Nanobody design against a D-lyxose ketol-isomerase

The target was a D-lyxose ketol-isomerase, or possibly one domain of it, from an unclassified Planctomycetota bacterium. The site centered on the strand from F67 to E74, flanked by V47, W49, L51, P75, L81, H183, M185, L197 and G198. All structures and outcomes here came from a structural model and remain unverified predictions.

Target sequence: MKRKGIVRSNADFYAPDGTFNQDAAKKAYYDLMAYHGYPPYDSLKEVLWVLDFAVGRFTDVGMGGVFWLNEWVEPGNYGYLGHEIFLLPGQMIPEHWHLKHENIPPKMEGWHCRYGETILFAEGEVSPDAETIIPASELKFTTCRNVQRVLPGQVGKLGKPEAPHFQVAGPEGAIVSEYASYHSMDALRFRNPDIKLG

Starting nanobody: QVQLVESGGGLVQAGGSLRLSCAASGSNFRLSNGGWYRQAPGKQRELVAAISSLGRTNYADSVKGRFTISRDNAKNTVYLQMNSLKPGDTAVYYCNLIGPVGPYFRDYWGQGTQVTVSS

Co-folded model of the target and the binder:
Amino acid sequence: MKRKGIVRSNADFYAPDGTFNQDAAKKAYYDLMAYHGYPPYDSLKEVLWVLDFAVGRFTDVGMGGVFWLNEWVEPGNYGYLGHEIFLLPGQMIPEHWHLKHENIPPKMEGWHCRYGETILFAEGEVSPDAETIIPASELKFTTCRNVQRVLPGQVGKLGKPEAPHFQVAGPEGAIVSEYASYHSMDALRFRNPDIKLG
Amino acid sequence: QVQLVESGGGLVQAGGSLRLSCAASGSNFRLSNGGWYRQAPGKQRELVAAISSLGRTNYADSVKGRFTISRDNAKNTVYLQMNSLKPGDTAVYYCNLIGPVGPYFRDYWGQGTQVTVSS
Repeated sequence: MKRKGIVRSNADFYAPDGTFNQDAAKKAYYDLMAYHGYPPYDSLKEVLWVLDFAVGRFTDVGMGGVFWLNEWVEPGNYGYLGHEIFLLPGQMIPEHWHLKHENIPPKMEGWHCRYGETILFAEGEVSPDAETIIPASELKFTTCRNVQRVLPGQVGKLGKPEAPHFQVAGPEGAIVSEYASYHSMDALRFRNPDIKLG
Repeated sequence: QVQLVESGGGLVQAGGSLRLSCAASGSNFRLSNGGWYRQAPGKQRELVAAISSLGRTNYADSVKGRFTISRDNAKNTVYLQMNSLKPGDTAVYYCNLIGPVGPYFRDYWGQGTQVTVSS
């Protein structure tokens, strides 16, 4: 395994004053794409975003993403999302859920693992060793302990509307296509109260 | 930061036409949903027309057949072509975008442009 090319330390992502280094994060995701053979579309320079959730622990809690589309049309409350998720080895999207917001129903989601592994955490029966997967720095802000390991070609799904969930990338990271209903940022809630969205 | 600049308003006789433009900067316009709203004095702001990122359109009943919303992704611009104008169309017209800034989808509003239709 040649994971050295995609493993980073947290310090690589922050300036001495603590400022999150977006360029370093994007480079790490380009290296992840090269590691897996994900096509480096020219449009990625325009549309790739990175997020450390303002908690200063990017290698534990962070993500990269692309919104290919997020369509909402009234009347009829019709909507759908095309989203790509990029996670470095062991990186976690923190525990969250989506509420109803105005006439926008709670987001329903599916995760198609394209490369690596994404480990989905949901409500339900406690899986063996679930807590050993969760980054120690974020463990106290998690409640989901039912684990589904999603390998390339497999699809995980949100079990019901408004259910809390999160995901952690396996040892080779993850590149995941998300298929979902409309993404409303006003509907999004995080378990960790320190998280701030931009 | 997203900025929206409306233009094309003014005074016009009933039965006439105007074309409003809304030029956007600081967003991924191709992924944004756009709209035009209007507000007359003493009334609530109301949707006039909407156009999704994929070009699907929706219109208020009061303007159907007279107004056309369109978009030009190369110019990051949303247009409202207003034909057969009536005095009741008099209002401040506001451009709206709901679009991505990094990981976020936010509402953005222009400052408004006055449309006055004289009888």

Numbering runs sequentially along each chain, not by an antibody scheme. Mutations were always in the binder, and each candidate was built on the incumbent, the best design up to that point.

The first candidate carried P103L+F105Y in CDR3. Versus the incumbent, it was probably a far weaker binder. P103 had rested on target W49 and L51, and F105 on target F67, N70 and H183. The variant could not be placed reliably, so extra bulk at either position was only a suspected cause.

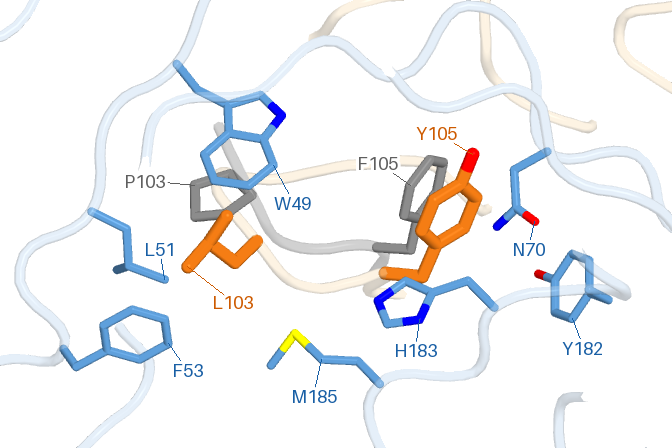
P103L+F105Y overlaid on the incumbent's pose near target W49, L51, N70 and H183, with old side chains gray, new ones orange and target residues blue. Only one of the repeated predictions is pictured each time, with dashes for its possible hydrogen bonds; the text goes by what most predictions agree on, which may be fewer bonds.

S53Q+P103A came next, and the variant was predicted to bind much tighter. In CDR2, S53 had hydrogen-bonded to target E71; the longer glutamine lay against target L69 and bonded to the backbone of N70. A103 kept target W49 but gave up L51, while binder N33, A50 and R56 picked up target W72, E74 and E71, respectively. Neither mutation could be credited alone, and both were carried forward.

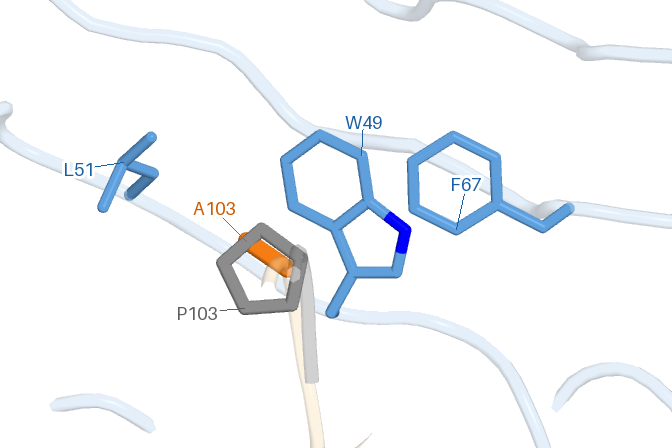
P103A beside target W49, L51 and F67.

With Y104V included, the binder was expected to outbind the incumbent. The CDR3 tyrosine had touched target L197 and G198 and hydrogen-bonded to the latter's backbone. Valine gave up that bond and sat against target M185 and L197, and binder F105 also reached M185. A compact hydrophobic side chain apparently suited this nonpolar patch, and Y104V was kept.

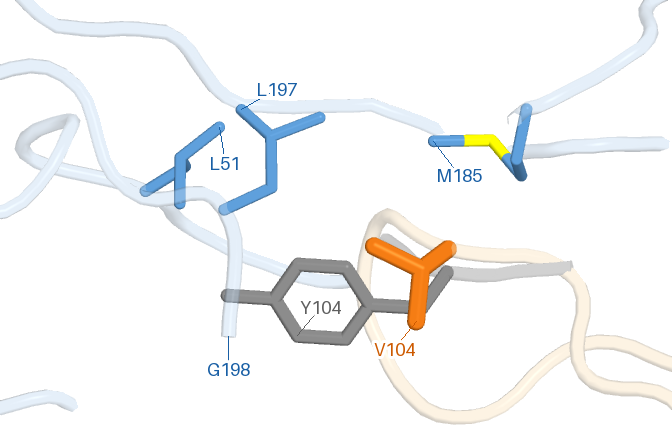
Y104V among target L51, M185, L197 and G198.

Versus the incumbent, the L31R+T57I variant was probably the stronger binder. L31, in CDR1, had only grazed target V47, F67 and W68, whereas arginine settled against V47. Position 57, in CDR2, went from brushing target V73 to having no lasting contact. Binder L47 and A50 moved from target E74 to P75 and W72, respectively, N58 bonded to the target's V73 backbone, and Q53 lost its N70 bond. Both mutations joined the incumbent, their separate contributions unresolved.

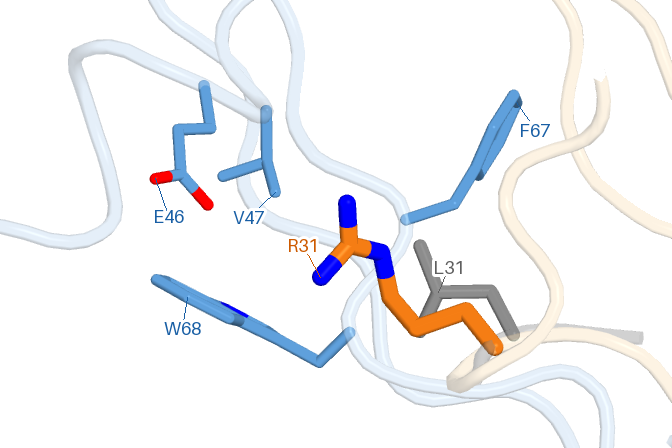
L31R near target E46, V47, F67 and W68.

For R56M+F105L, the prediction was much weaker binding. R56, in CDR2, had formed a salt bridge with target E71 and leaned on V73, while F105 nestled among target F67, N70, L81, H183 and M185. No trustworthy pose emerged, but losing either the charge or the ring could have been costly.

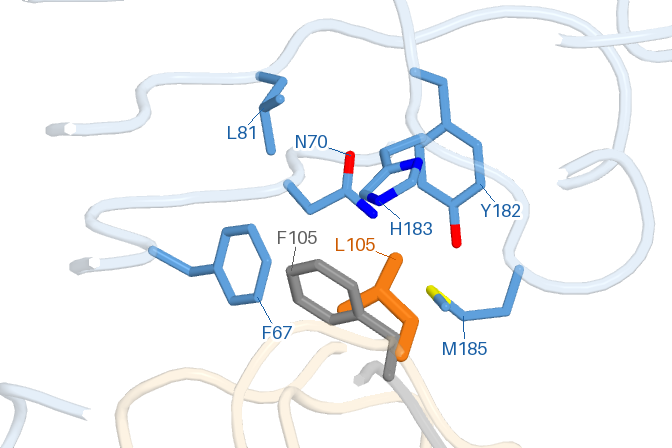
F105L overlaid on the incumbent's pose among target F67, N70, L81, H183 and M185.

With G102T in CDR3, the binder was expected to fall far short of the incumbent. The glycine backbone had hydrogen-bonded to target W49; threonine lost that bond and only skimmed W49 and F67. The loop may have needed glycine's small size or backbone freedom to make this approach.

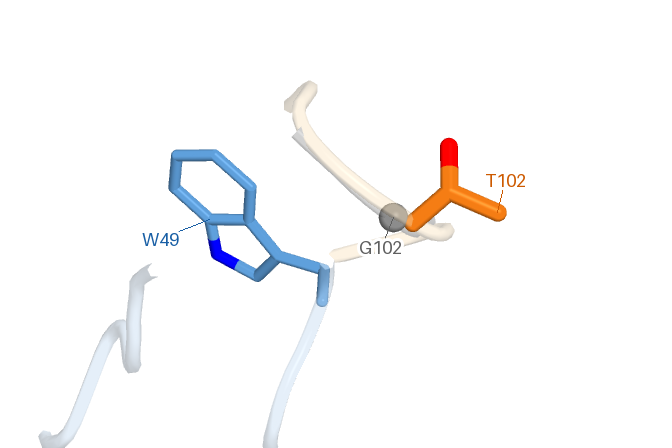
G102T beside target W49.

Against the incumbent, the Q53S+R56N variant was probably much the weaker binder. Q53 had lain on target L69 and bonded to the W68 backbone. Both replacements hydrogen-bonded to target E71, but the salt bridge from position 56 was gone, as were binder L54's backbone bond to E71 and links from N33 and I98 to target W72. Short neutral side chains seemed a poor substitute for reach and charge.

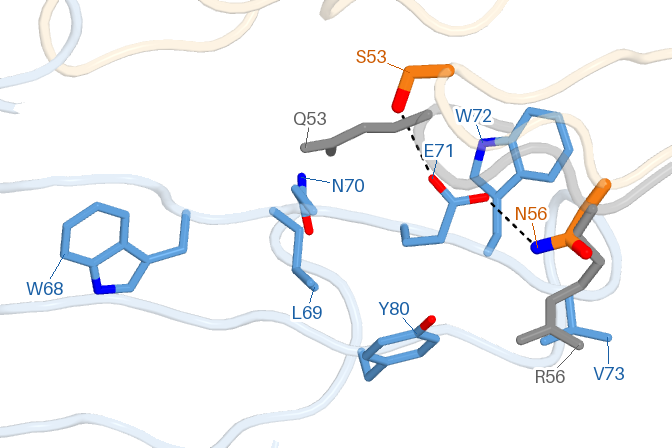
Q53S+R56N along target W68 to V73, with Y80 also shown.

The L54I+P100R candidate was computed to bind far more weakly. L54, in CDR2, had held target E71 through both packing and a backbone hydrogen bond, while P100, in CDR3, hardly met target F67. Branching near the backbone or the loss of proline's rigidity might have disturbed a loop, but without a dependable pose the cause stayed open.

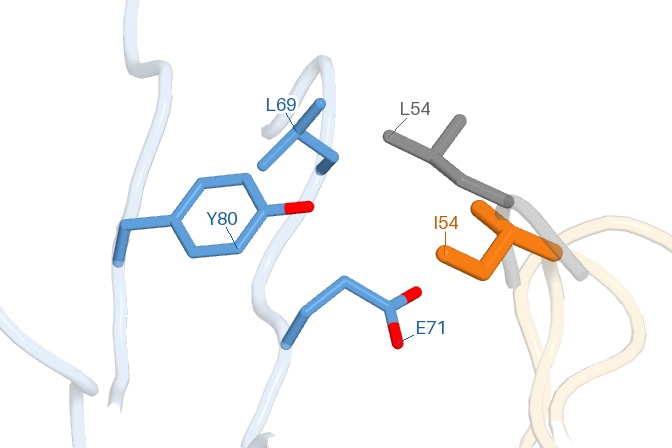
L54I near target L69, E71 and Y80.

With S52L in CDR2, the binder was predicted to underperform the incumbent by a wide margin. Serine had hydrogen-bonded to target E71, and leucine could only press against it. Binder N33 also let go of target W72, and L47 of P75. The likely cost was a bulky nonpolar group where the carboxylate had had a small donor.

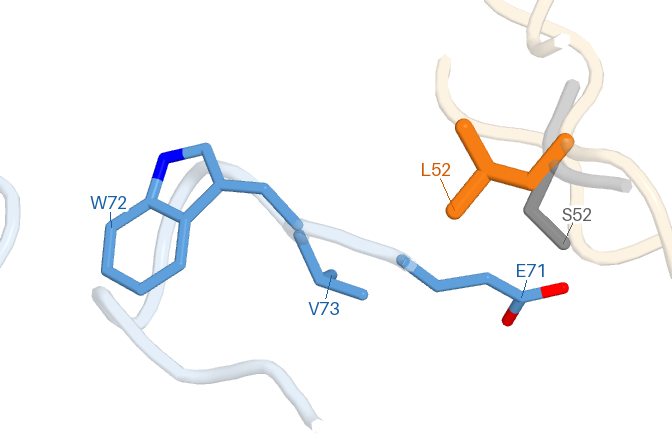
S52L next to target E71, W72 and V73.

Relative to the incumbent, the R31I variant was probably the weaker binder. Isoleucine left target V47 for F67 and L69. Binder L47 and A50 returned to target E74, while A50 and I98 lost target W72 and N58 lost its V73 bond. This suggested that arginine helped set the seating of the whole interface, which mattered more than local hydrophobic contact.

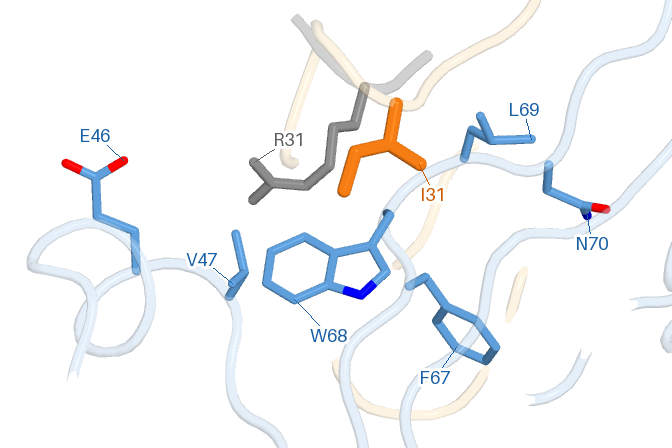
R31I near target V47, F67 and L69.

For L54T+R56I, the model predicted weaker binding. T54 still touched and hydrogen-bonded to target E71, and I56 lay against E71 and V73, but the salt bridge disappeared. Binder Q53 gained bonds to target N70 and E71, while F105 lost target L81. The new neutral contacts apparently did not replace the charge pair, though L54T may have contributed.

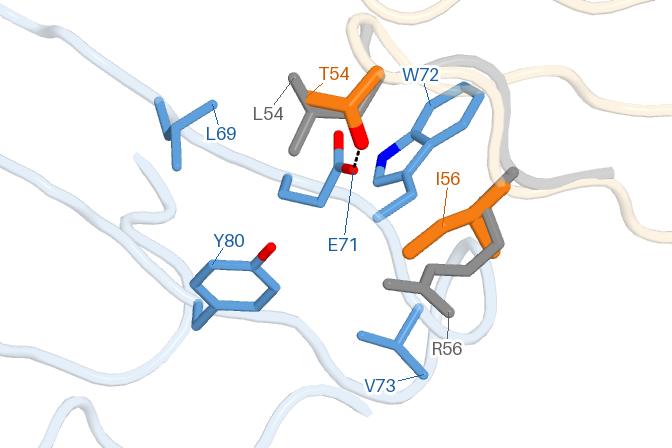
L54T+R56I around target L69, E71 and V73.

With N33W+I98W, the binder was expected to trail the incumbent badly. N33, in CDR1, had bonded to the backbone of target N70 and W72, and both it and I98, in CDR3, had rested on W72. Two indoles plausibly overcrowded this spot, although the model found no convincing pose to show it.

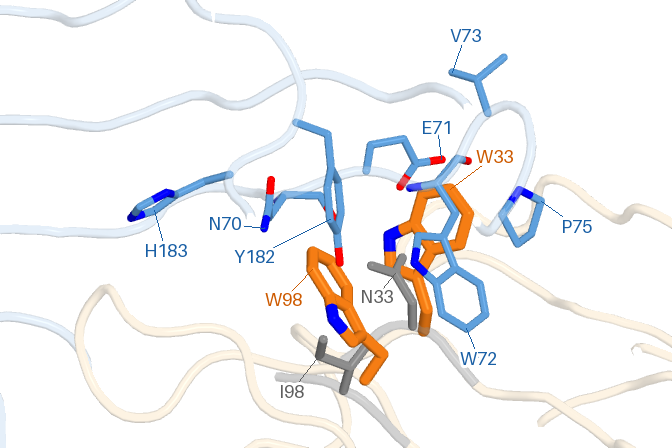
N33W+I98W overlaid on the incumbent's pose near target N70, E71 and W72.

Versus the incumbent, the G34F+S52H variant was probably far weaker. G34, in CDR1, had made only glancing contact with target W72, and S52 had bonded to target E71. The variant's placement was uncertain, but rings may not have fit at these small positions, consistent with the S52L result.

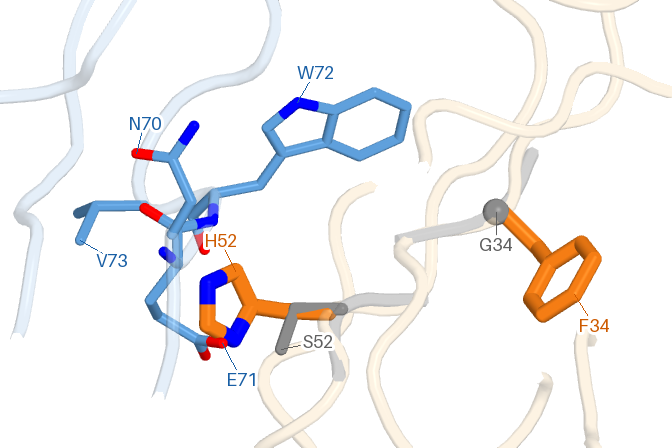
G34F+S52H overlaid on the incumbent's pose beside target N70 to V73.

The R31I+V104F candidate was predicted to bind more weakly. F104 added target L51 and G198 to valine's contacts with M185 and L197, while I31 left target V47 and merely brushed F67, W68 and L69. The same W72 and V73 contacts vanished as with R31I alone, so that mutation could have explained the decline, and the larger ring did not rescue it.

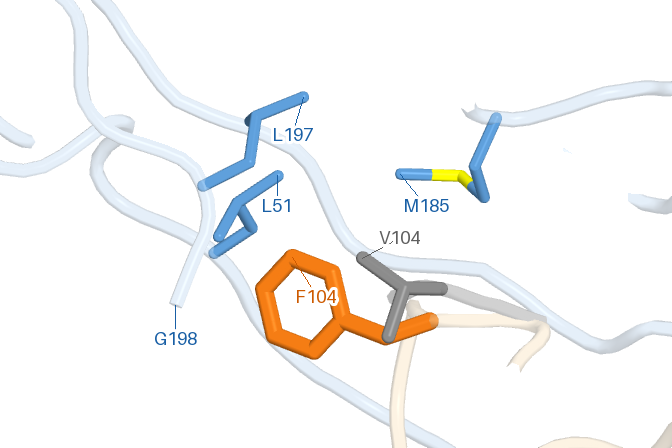
V104F among target L51, M185, L197 and G198.

With Q53Y+F105N, the binder was expected to lag far behind the incumbent. The pair removed the glutamine that bonded to the target's W68 backbone and put a small amide into the largely hydrophobic pocket around target F67, L81 and M185. No reliable pose was available to apportion the blame.

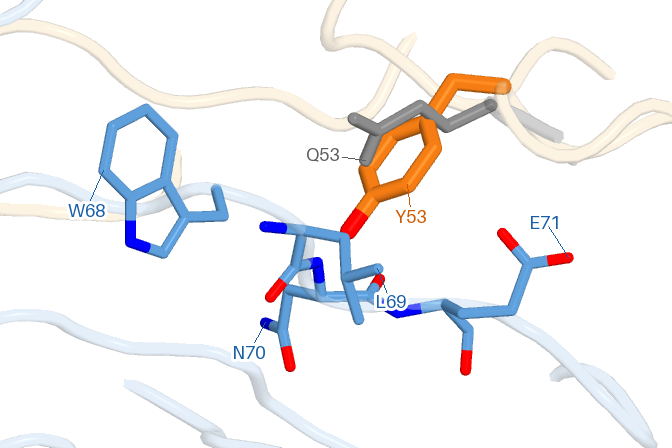
Q53Y overlaid on the incumbent's pose along target W68 to E71.

Compared with the incumbent, the N33D+V104I variant was probably a much weaker binder. I104 kept valine's contacts with target M185 and L197, but D33 lost asparagine's backbone bonds and put a negative charge near target E71. The pose shifted: binder S52 lost its E71 bond, A50 and L47 left target W72 and P75, and R106 gained a salt bridge with target D186. Repulsion at position 33 was the likelier culprit.

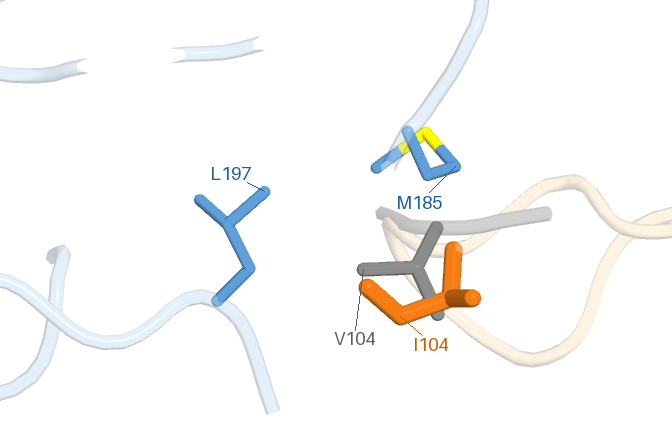
V104I beside target M185 and L197.

The best design overall carried L31R+S53Q+T57I+P103A+Y104V. It had a confidently modelled interface and was predicted to bind far better than the starting nanobody.

Final sequence: QVQLVESGGGLVQAGGSLRLSCAASGSNFRRSNGGWYRQAPGKQRELVAAISQLGRINYADSVKGRFTISRDNAKNTVYLQMNSLKPGDTAVYYCNLIGPVGAVFRDYWGQGTQVTVSS

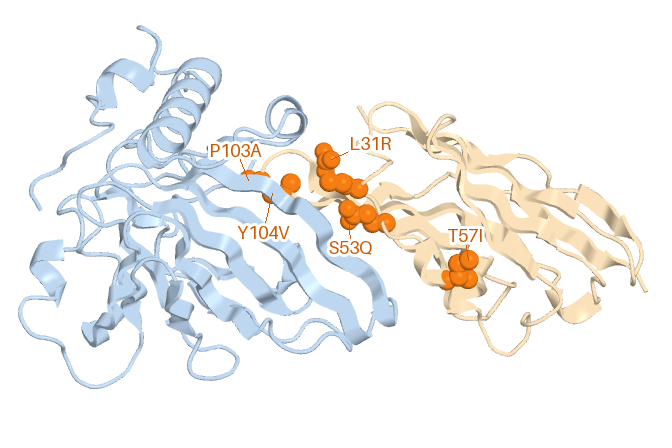
The final complex, with the target pale blue, the binder pale orange and side chains that differ from the start as orange spheres.

The predictions favored a binder that followed the target's W68 to V73 backbone and met E71 with donors and positive charge. In the binder, that meant small, polar S52, the backbone of L54 and the salt bridge from R56, with the amides of N33 and Q53 and of N58 bonding along the strand. A50 and I98 rested on target W72, and R31 was preferred to isoleucine. In CDR3, the model favored glycine at 102 and a small residue at 103 against target W49, a compact hydrophobic residue at 104 on target M185 and L197, and phenylalanine at 105.

The clearest things to avoid were leucine at 52 and threonine at 102, each tested alone. Paired mutations argued less directly against an acid near target E71, removing the charge at 56, large rings around target W72, and replacing F105.